# Side-chain swaps in a minibinder for an ATP synthase subunit

The target is a protein from the unclassified Microgenomates group that contains the N-terminal domain of the ATP synthase F1 delta/epsilon subunit. The binder is a helical, 91-residue miniprotein.

Target sequence: MIDSKPLSVTILNSESLVATQMATSVTSYNHLGIFDILPRHENFISIIQKQIIIHGVDGKDTAYDINKGVLKVSDDKVDIYLETVTKTATY

Starting binder: SEEEIEEEARELAEEFIEEYSPEGLRRLAASLPDAVDPQADSELALSEENIVVYYFIIELHRHLGDPEGEERARRALRRARALRARLRRRQ

Co-folded model of the target and the binder:
Amino acid sequence: MIDSKPLSVTILNSESLVATQMATSVTSYNHLGIFDILPRHENFISIIQKQIIIHGVDGKDTAYDINKGVLKVSDDKVDIYLETVTKTATY
Amino acid sequence: SEEEIEEEARELAEEFIEEYSPEGLRRLAASLPDAVDPQADSELALSEENIVVYYFIIELHRHLGDPEGEERARRALRRARALRARLRRRQ
Repeated sequence: MIDSKPLSVTILNSESLVATQMATSVTSYNHLGIFDILPRHENFISIIQKQIIIHGVDGKDTAYDINKGVLKVSDDKVDIYLETVTKTATY
Repeated sequence: SEEEIEEEARELAEEFIEEYSPEGLRRLAASLPDAVDPQADSELALSEENIVVYYFIIELHRHLGDPEGEERARRALRRARALRARLRRRQ
């Protein structure tokens, strides 16, 4: 139970909605390093990589390993567009 | 350099263009140009990633055949560059 407004997180890829959940914060990585998004965060757009960690309002952390994506923050919404559900090349 | 920034943005755009439908690309392109608040994050405003993001959006609009969207993104790029130059001068 949270008194402050949590973040509304949406993760998409080219095929589907990967996740939608409420979070107390989001952690990811960009070219400057690791960063956190908290409620009331300023507007922000970044190219992200490596991992997204959603710190859920229930205290549960959910991690997504990613290649690359684009993250946008506005009005306590975190929208993440993942570049790939890329098939692995095999032979 | 500016050539490296444009190439990075083109490479990223090509990855998304290959995977996302035109509708998905329009959604992504529409949500990015209005998200950066220059007064809210001077570290991002000073970084090359802020510029890469605008070139990325320009490439998406060019692919979609949306000259009005492309022009909006180019105006946003000009504002971002002006802000970056102003902030670098203050440092």

The site spans target strands bearing Leu12, Phe44, Ile45, Ile47, Val70, Lys72 and Tyr81, and loops bearing His31, Leu32, Glu42, Asn43 and Glu83. Every structure and binding effect here is computed, not measured.

Each trial alters the parent, meaning the best design so far. Swapped residues belong to the binder, and the partners they touch belong to the target.

## Trial 1: Asn50Leu

Q: Asn50, in helix 3, has no steady contact with the target. What does leucine do here?

A: The swap is predicted to stabilize the complex and is kept. Leu50 only grazes Ile45, the binder shifts, and its Leu44 leaves the target's Phe44. These contacts do not explain the gain.

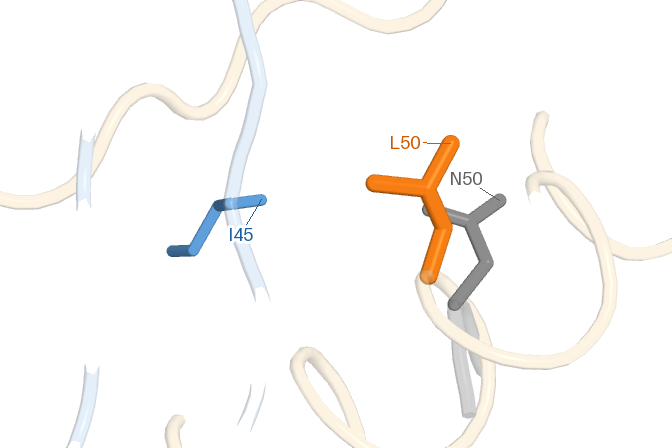
Asn50Leu beside Ile45, with the old side chain gray, the new one orange and the target blue. Each close-up shows one of several predicted models, with close polar atoms joined by dashes; the text follows the consensus of the predictions, so the two can differ.

## Trial 2: Asp41Tyr

Q: Loop residue Asp41 also lacks a steady partner. How does tyrosine fare?

A: Tyrosine is predicted to stabilize the complex and joins the parent. It lies against Phe44 and hydrogen-bonds to the Ile45 backbone, while binder Asp37 gains a backbone bond with Asn43. A ring with a polar tip probably suits a strand offering both hydrophobic surface and exposed backbone.

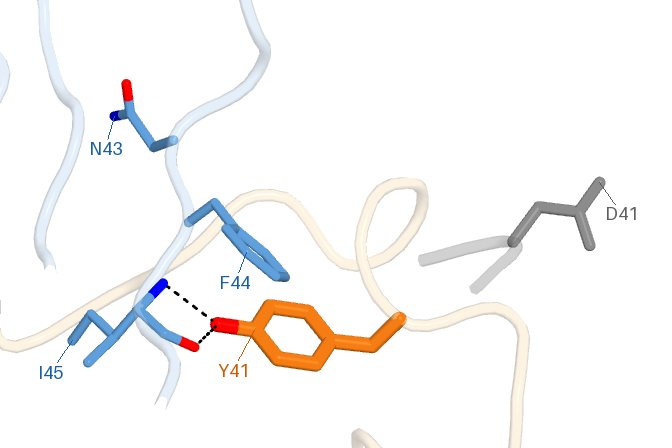
Asp41Tyr near Asn43, Phe44 and Ile45, with the old binder laid onto the new pose.

## Trial 3: Arg27Ala

Q: Arg27, in helix 2, rests on the target's Leu12. What if it shrinks to alanine?

A: Predicted stability is essentially unchanged, so the parent stays. Ala27 just brushes Tyr81, and the arginine's contact appears dispensable.

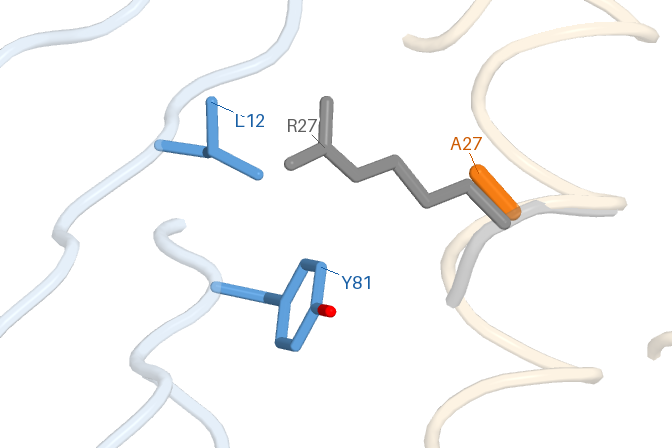
Arg27Ala with target Leu12 and Tyr81.

## Trial 4: Leu28Lys

Q: Leu28, in helix 2, leans on Tyr81. What happens with lysine?

A: This is predicted to destabilize the complex severely and is dropped. No reliable pose emerges, so new contacts cannot be read. Burying a charge against the ring may be costly.

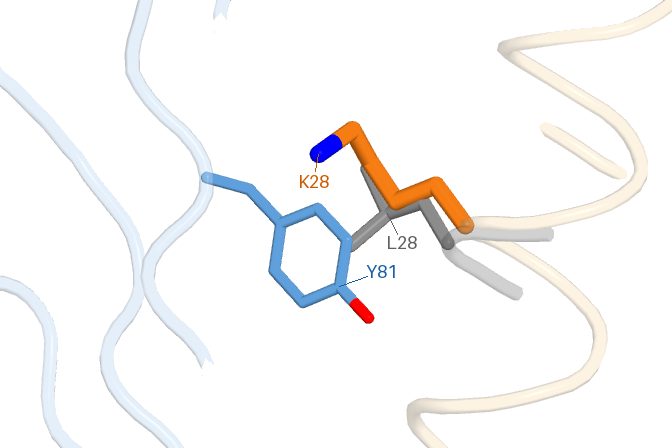
Leu28Lys with target Tyr81.

## Trial 5: Tyr41Ala + Leu46Phe + Glu49Ala

Q: Tyr41 touches Phe44 and the Ile45 backbone. In helix 3, Leu46 meets target Leu32 and Phe44, and Glu49 hydrogen-bonds to Ser46 and the Ile47 backbone. What follows from swapping all three?

A: The set is predicted to destabilize the complex greatly and is discarded. Ala41 loses hold, Phe46 retains only Phe44, and Ala49 makes glancing contacts. Lost hydrogen bonds are a plausible cause, though no swap is isolated.

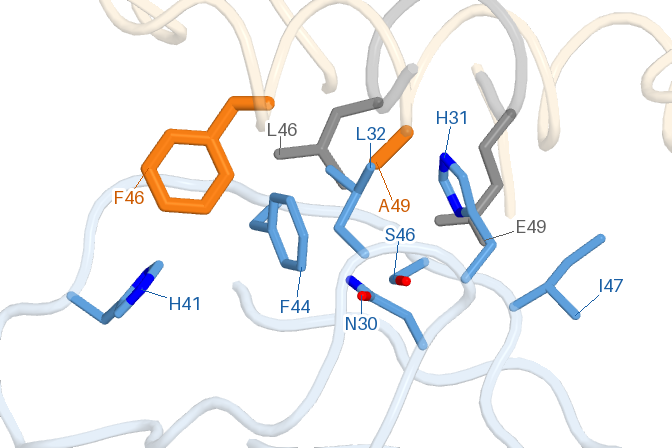
Glu49Ala and Leu46Phe near target His31, Leu32, Phe44, Ser46 and Ile47.

## Trial 6: Leu46Arg + Val52Thr + Phe56Ile

Q: Along helix 3, Leu46 touches target Leu32 and Phe44, Val52 touches Ile47, and Phe56 covers Val70. How do these swaps compare with the parent?

A: They are predicted to destabilize the complex sharply, and the parent stands. Arg46 and Thr52 keep the same partners, but Ile56 leaves Val70 and scarcely reaches Ile47. Added polarity against hydrophobic surface and the missing ring could both contribute.

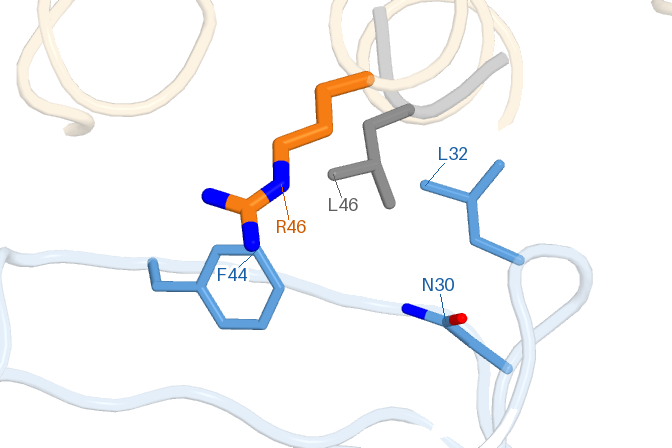
Leu46Arg near target Asn30, Leu32 and Phe44.

## Trial 7: Leu12Val + Glu19Asp + Leu28Tyr

Q: In helix 1, binder Leu12 meets Lys68, and Glu19 skims Ser14, Glu83 and Thr84. Leu28 sits on Tyr81. What is the combined effect?

A: The trio is predicted to destabilize the complex heavily and is rejected. Val12 meets Ile47, and Tyr28 spans Val70 and Tyr81. Asp19 gains a backbone hydrogen bond to Ser14 but sits near Glu83, and binder Asp37 loses its bonds to Asn43. Repulsion between the acids may be partly responsible.

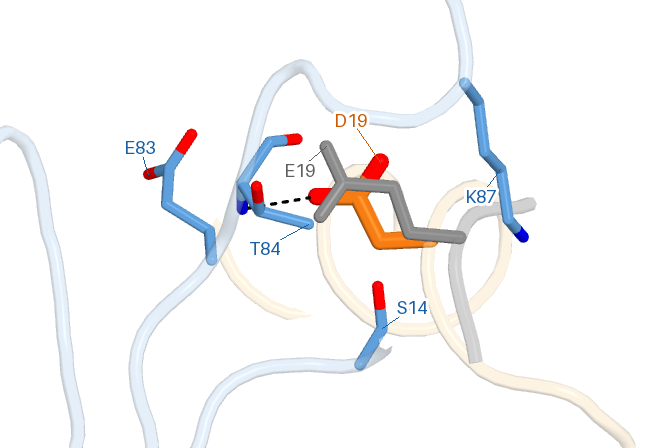
Glu19Asp near target Ser14, Glu83 and Thr84.

## Trial 8: Leu12Lys + Glu19Tyr + Leu50Tyr

Q: Binder Leu12 contacts Lys68, Glu19 skims the Glu83 region, and Leu50 now has no steady partner. Where do these swaps lead?

A: The parent is retained, as they are predicted to destabilize the complex greatly. Lys12 lies against Lys68, Tyr19 meets Glu83 and Thr84, and Tyr50 stays unengaged. The pose moves and binder Asp37 loses its backbone bond with Asn43, perhaps outweighing a new salt bridge from binder Glu15 to Lys68.

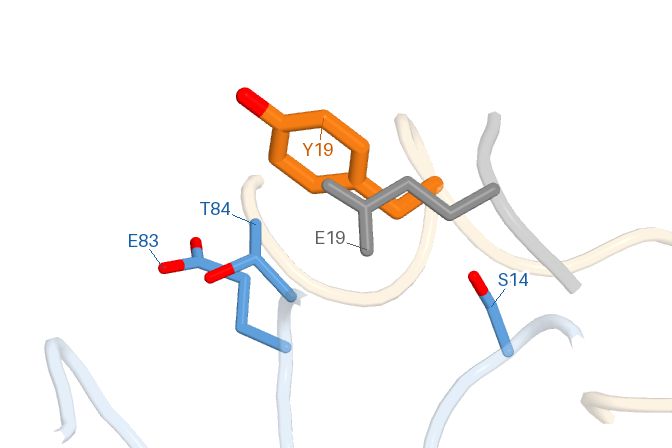
Glu19Tyr near target Ser14, Glu83 and Thr84.

## Trial 9: Phe16Val

Q: Phe16, in helix 1, nestles against Tyr81, Leu82 and Glu83. What does valine change?

A: Valine is predicted to destabilize the complex severely and is not kept. It touches Lys68 instead, and the binder shifts. The short side chain probably cannot fill the ring's space.

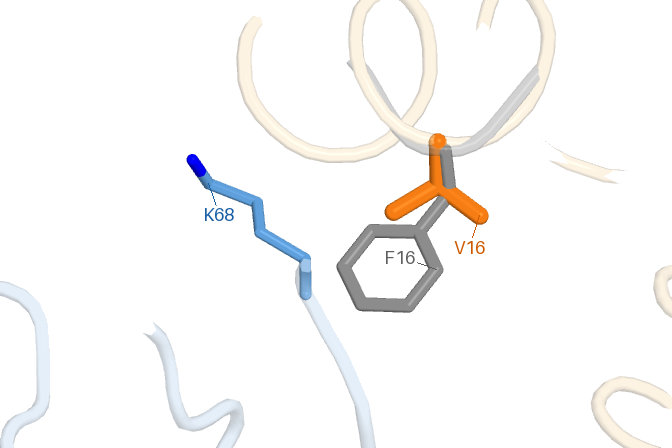
Phe16Val with target Lys68, the old binder laid onto the new pose.

## Trial 10: Glu19Arg + Tyr20Trp + Glu49Gln

Q: Glu19 lies near Glu83, loop residue Tyr20 touches Asn13 and Ser14 and bonds to the Leu82 backbone, and Glu49 bonds to Ser46 and Ile47. How does this combination fare?

A: It is predicted to stabilize the complex and becomes the parent. Trp20 keeps tyrosine's contacts and adds target Leu12 and Tyr81. Arg19 meets Thr84, and Gln49 rests on His31. The broader ring and the removal of an acid near Glu83 may both help, but credit cannot be divided.

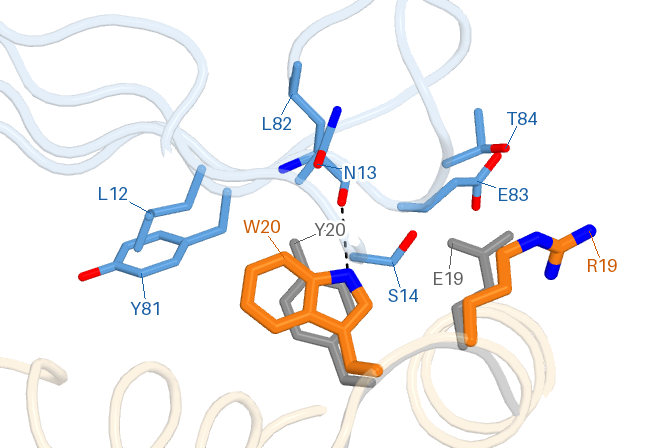
Tyr20Trp and Glu19Arg near target Leu12, Asn13, Tyr81, Leu82 and Thr84.

## Trial 11: Ala40Ile

Q: Loop residue Ala40 touches Phe44, and its backbone bonds to Glu42. What does a larger side chain do?

A: Isoleucine is predicted to destabilize the complex greatly, so alanine stays. Ile40 contacts Glu42 and Phe44, but its own hydrogen bond disappears, as do those from binder Asp37 to Asn43. The bulk likely pries the loop out of position.

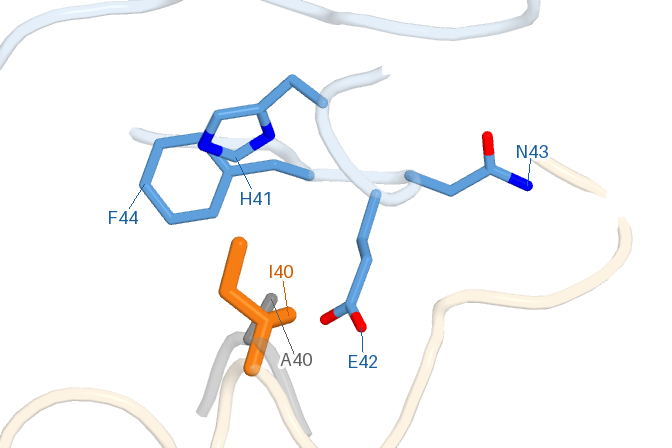
Ala40Ile near target Glu42, Asn43 and Phe44.

## Trial 12: Trp20Ile

Q: Trp20 spans target Leu12, Asn13, Ser14 and Tyr81 and bonds to the Leu82 backbone. How does isoleucine compare?

A: It is predicted to destabilize the complex sharply and is dropped. Ile20 retains only Ser14, and a new salt bridge from binder Arg19 to Glu83 does not compensate. Like tyrosine, tryptophan offers a flat face and a hydrogen-bond donor, which this spot seems to need.

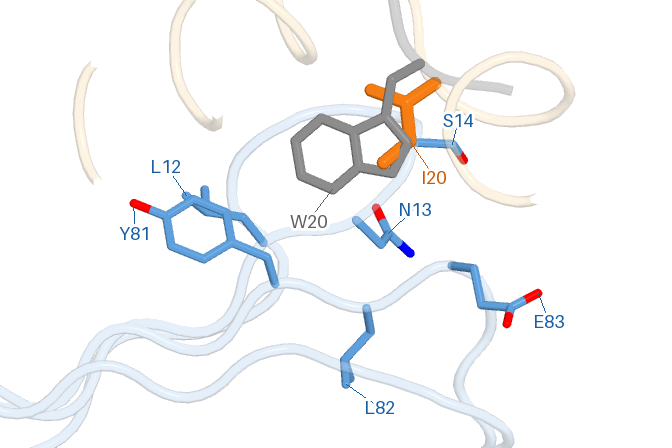
Trp20Ile near target Leu12, Asn13, Ser14, Tyr81 and Leu82.

## Trial 13: Ser31Tyr + Gln39Tyr + Gln49Tyr

Q: Loop residue Ser31 hydrogen-bonds to Lys72 and Tyr81, Gln39 touches Glu42, and Gln49 touches His31. What if all become tyrosine?

A: The change is predicted to destabilize the complex severely and is abandoned. The model finds no dependable pose. Crowding is possible, but there are no contacts to test that idea.

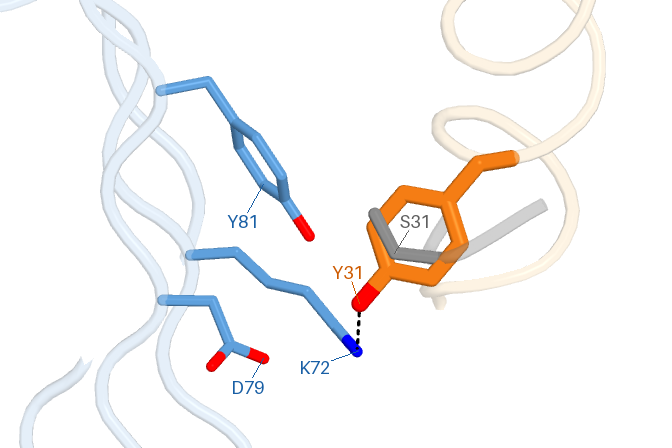
Ser31Tyr near target Lys72, Asp79 and Tyr81.

## Trial 14: Glu15Lys + Ser31Asp + Glu43Gln

Q: Glu15, in helix 1, lies against the like-charged Glu83. Ser31 bonds to Lys72 and Tyr81, and loop residue Glu43 touches target Leu32. What results?

A: These swaps are predicted to stabilize the complex and are carried forward. Lys15 forms a salt bridge with Glu83, Asp31 has no steady partner, and Gln43 only grazes Leu32. Turning repulsion into attraction is the likeliest reason, though Glu15Lys is not tested alone.

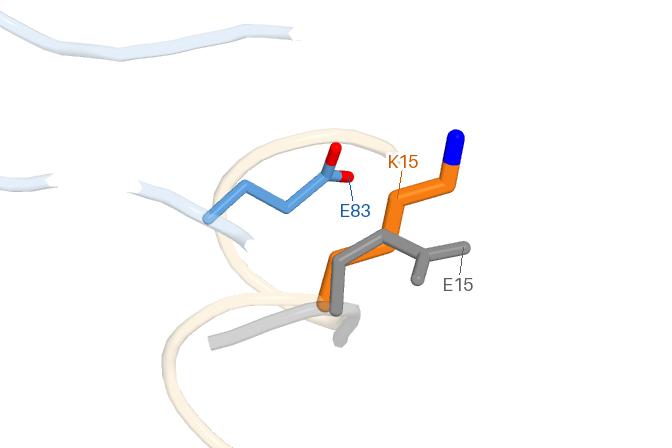
Glu15Lys with target Glu83.

## Trial 15: Ala45Ile + Leu46Ala + Leu83Arg

Q: Ala45 and Leu46, in helix 3, touch target Leu32, and Ala45's backbone bonds to His31. Leu83, in helix 4, has no steady partner. What do the swaps do?

A: They are predicted to destabilize the complex, and the parent remains. Ile45 keeps Leu32 but loses the His31 bond, Ala46 meets Phe44, and Arg83 stays unengaged. The pose shifts, perhaps because bulk has moved along the helix.

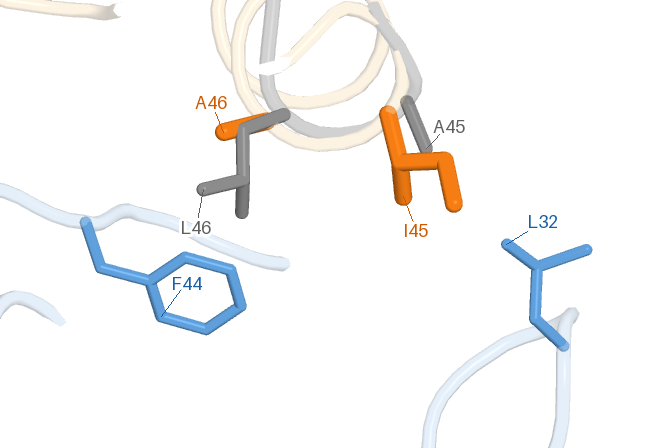
Ala45Ile and Leu46Ala near target Leu32 and Phe44, with the old binder laid onto the new pose.

## Trial 16: Leu32Phe + Ala45Leu + Leu50Glu

Q: The binder's loop residue Leu32 touches Ile45 and Lys72. Ala45 meets target His31 and Leu32, and Leu50 grazes Ile45. How does this set fare?

A: It is predicted to destabilize the complex greatly and is discarded. Phe32 adds Val70, Leu71 and Tyr81, but the pose moves, Leu45 disengages and Glu50 abuts hydrophobic Ile45. These changes may outweigh the ring's wider contact.

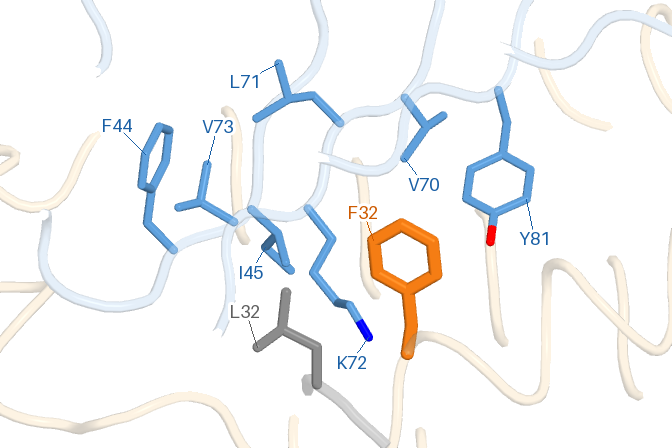
Leu32Phe near target Ile45, Val70, Leu71, Lys72 and Tyr81.

## Trial 17: Leu28Val + Val36Phe + Asp37Ile

Q: Leu28 touches Val70, Lys72 and Tyr81. In the loop, Val36 skims Asn43 and Ile45, while Asp37 touches Glu42 and hydrogen-bonds to Asn43. What is the effect?

A: The swaps are predicted to destabilize the complex and are not adopted. Val28 keeps only Tyr81, Phe36 brushes Asn43, and Ile37 detaches. Binder Ala40 also loses its bond to Glu42, suggesting a loosened loop.

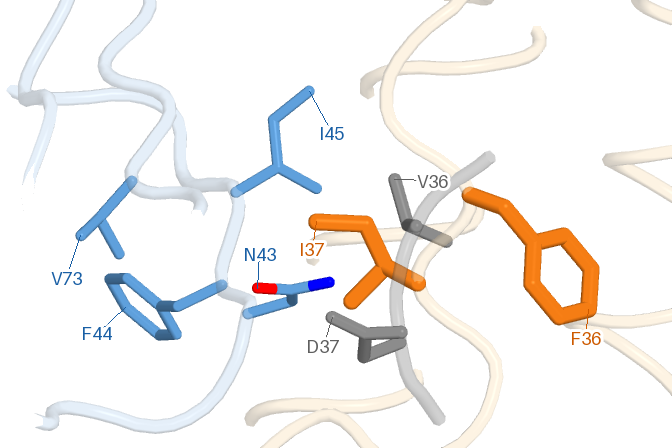
Asp37Ile and Val36Phe near target Asn43, Phe44 and Ile45.

## What the target wants

The best design comes from trial 14 and is predicted to form a far more stable complex than the start. It carries Glu15Lys + Glu19Arg + Tyr20Trp + Ser31Asp + Asp41Tyr + Glu43Gln + Glu49Gln + Asn50Leu.

Final binder: SEEEIEEEARELAEKFIERWSPEGLRRLAADLPDAVDPQAYSQLALSEQLIVVYYFIIELHRHLGDPEGEERARRALRRARALRARLRRRQ

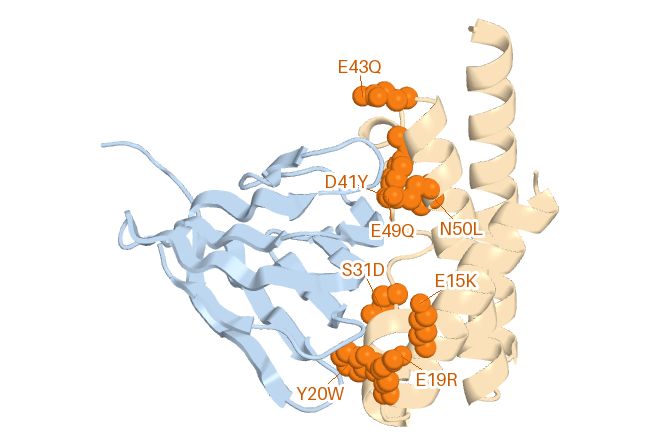
The final complex, with the target pale blue, the binder pale orange and side chains that differ from the start as orange spheres.

The predictions favor aromatic rings at binder positions 16 and 20, around the target's Tyr81 and Leu82, with a hydrogen-bond donor at 20. They also favor leucine at 28 against Tyr81, tyrosine at 41 against Phe44, and a small residue at 40, which lets Asp37 bond to the target's Asn43.

Evidence from combined swaps is less certain. It favors positive residues at 15 and 19 near Glu83, alanine at 45, glutamine at 49 by Ser46, and hydrophobic Leu32, Leu46, Val52 and Phe56 over the target's nonpolar surface.

The predictions argue against shrinking the rings, placing charge at 28, adding bulk at 40, and gaining local contact at the cost of the loop's backbone hydrogen bonds.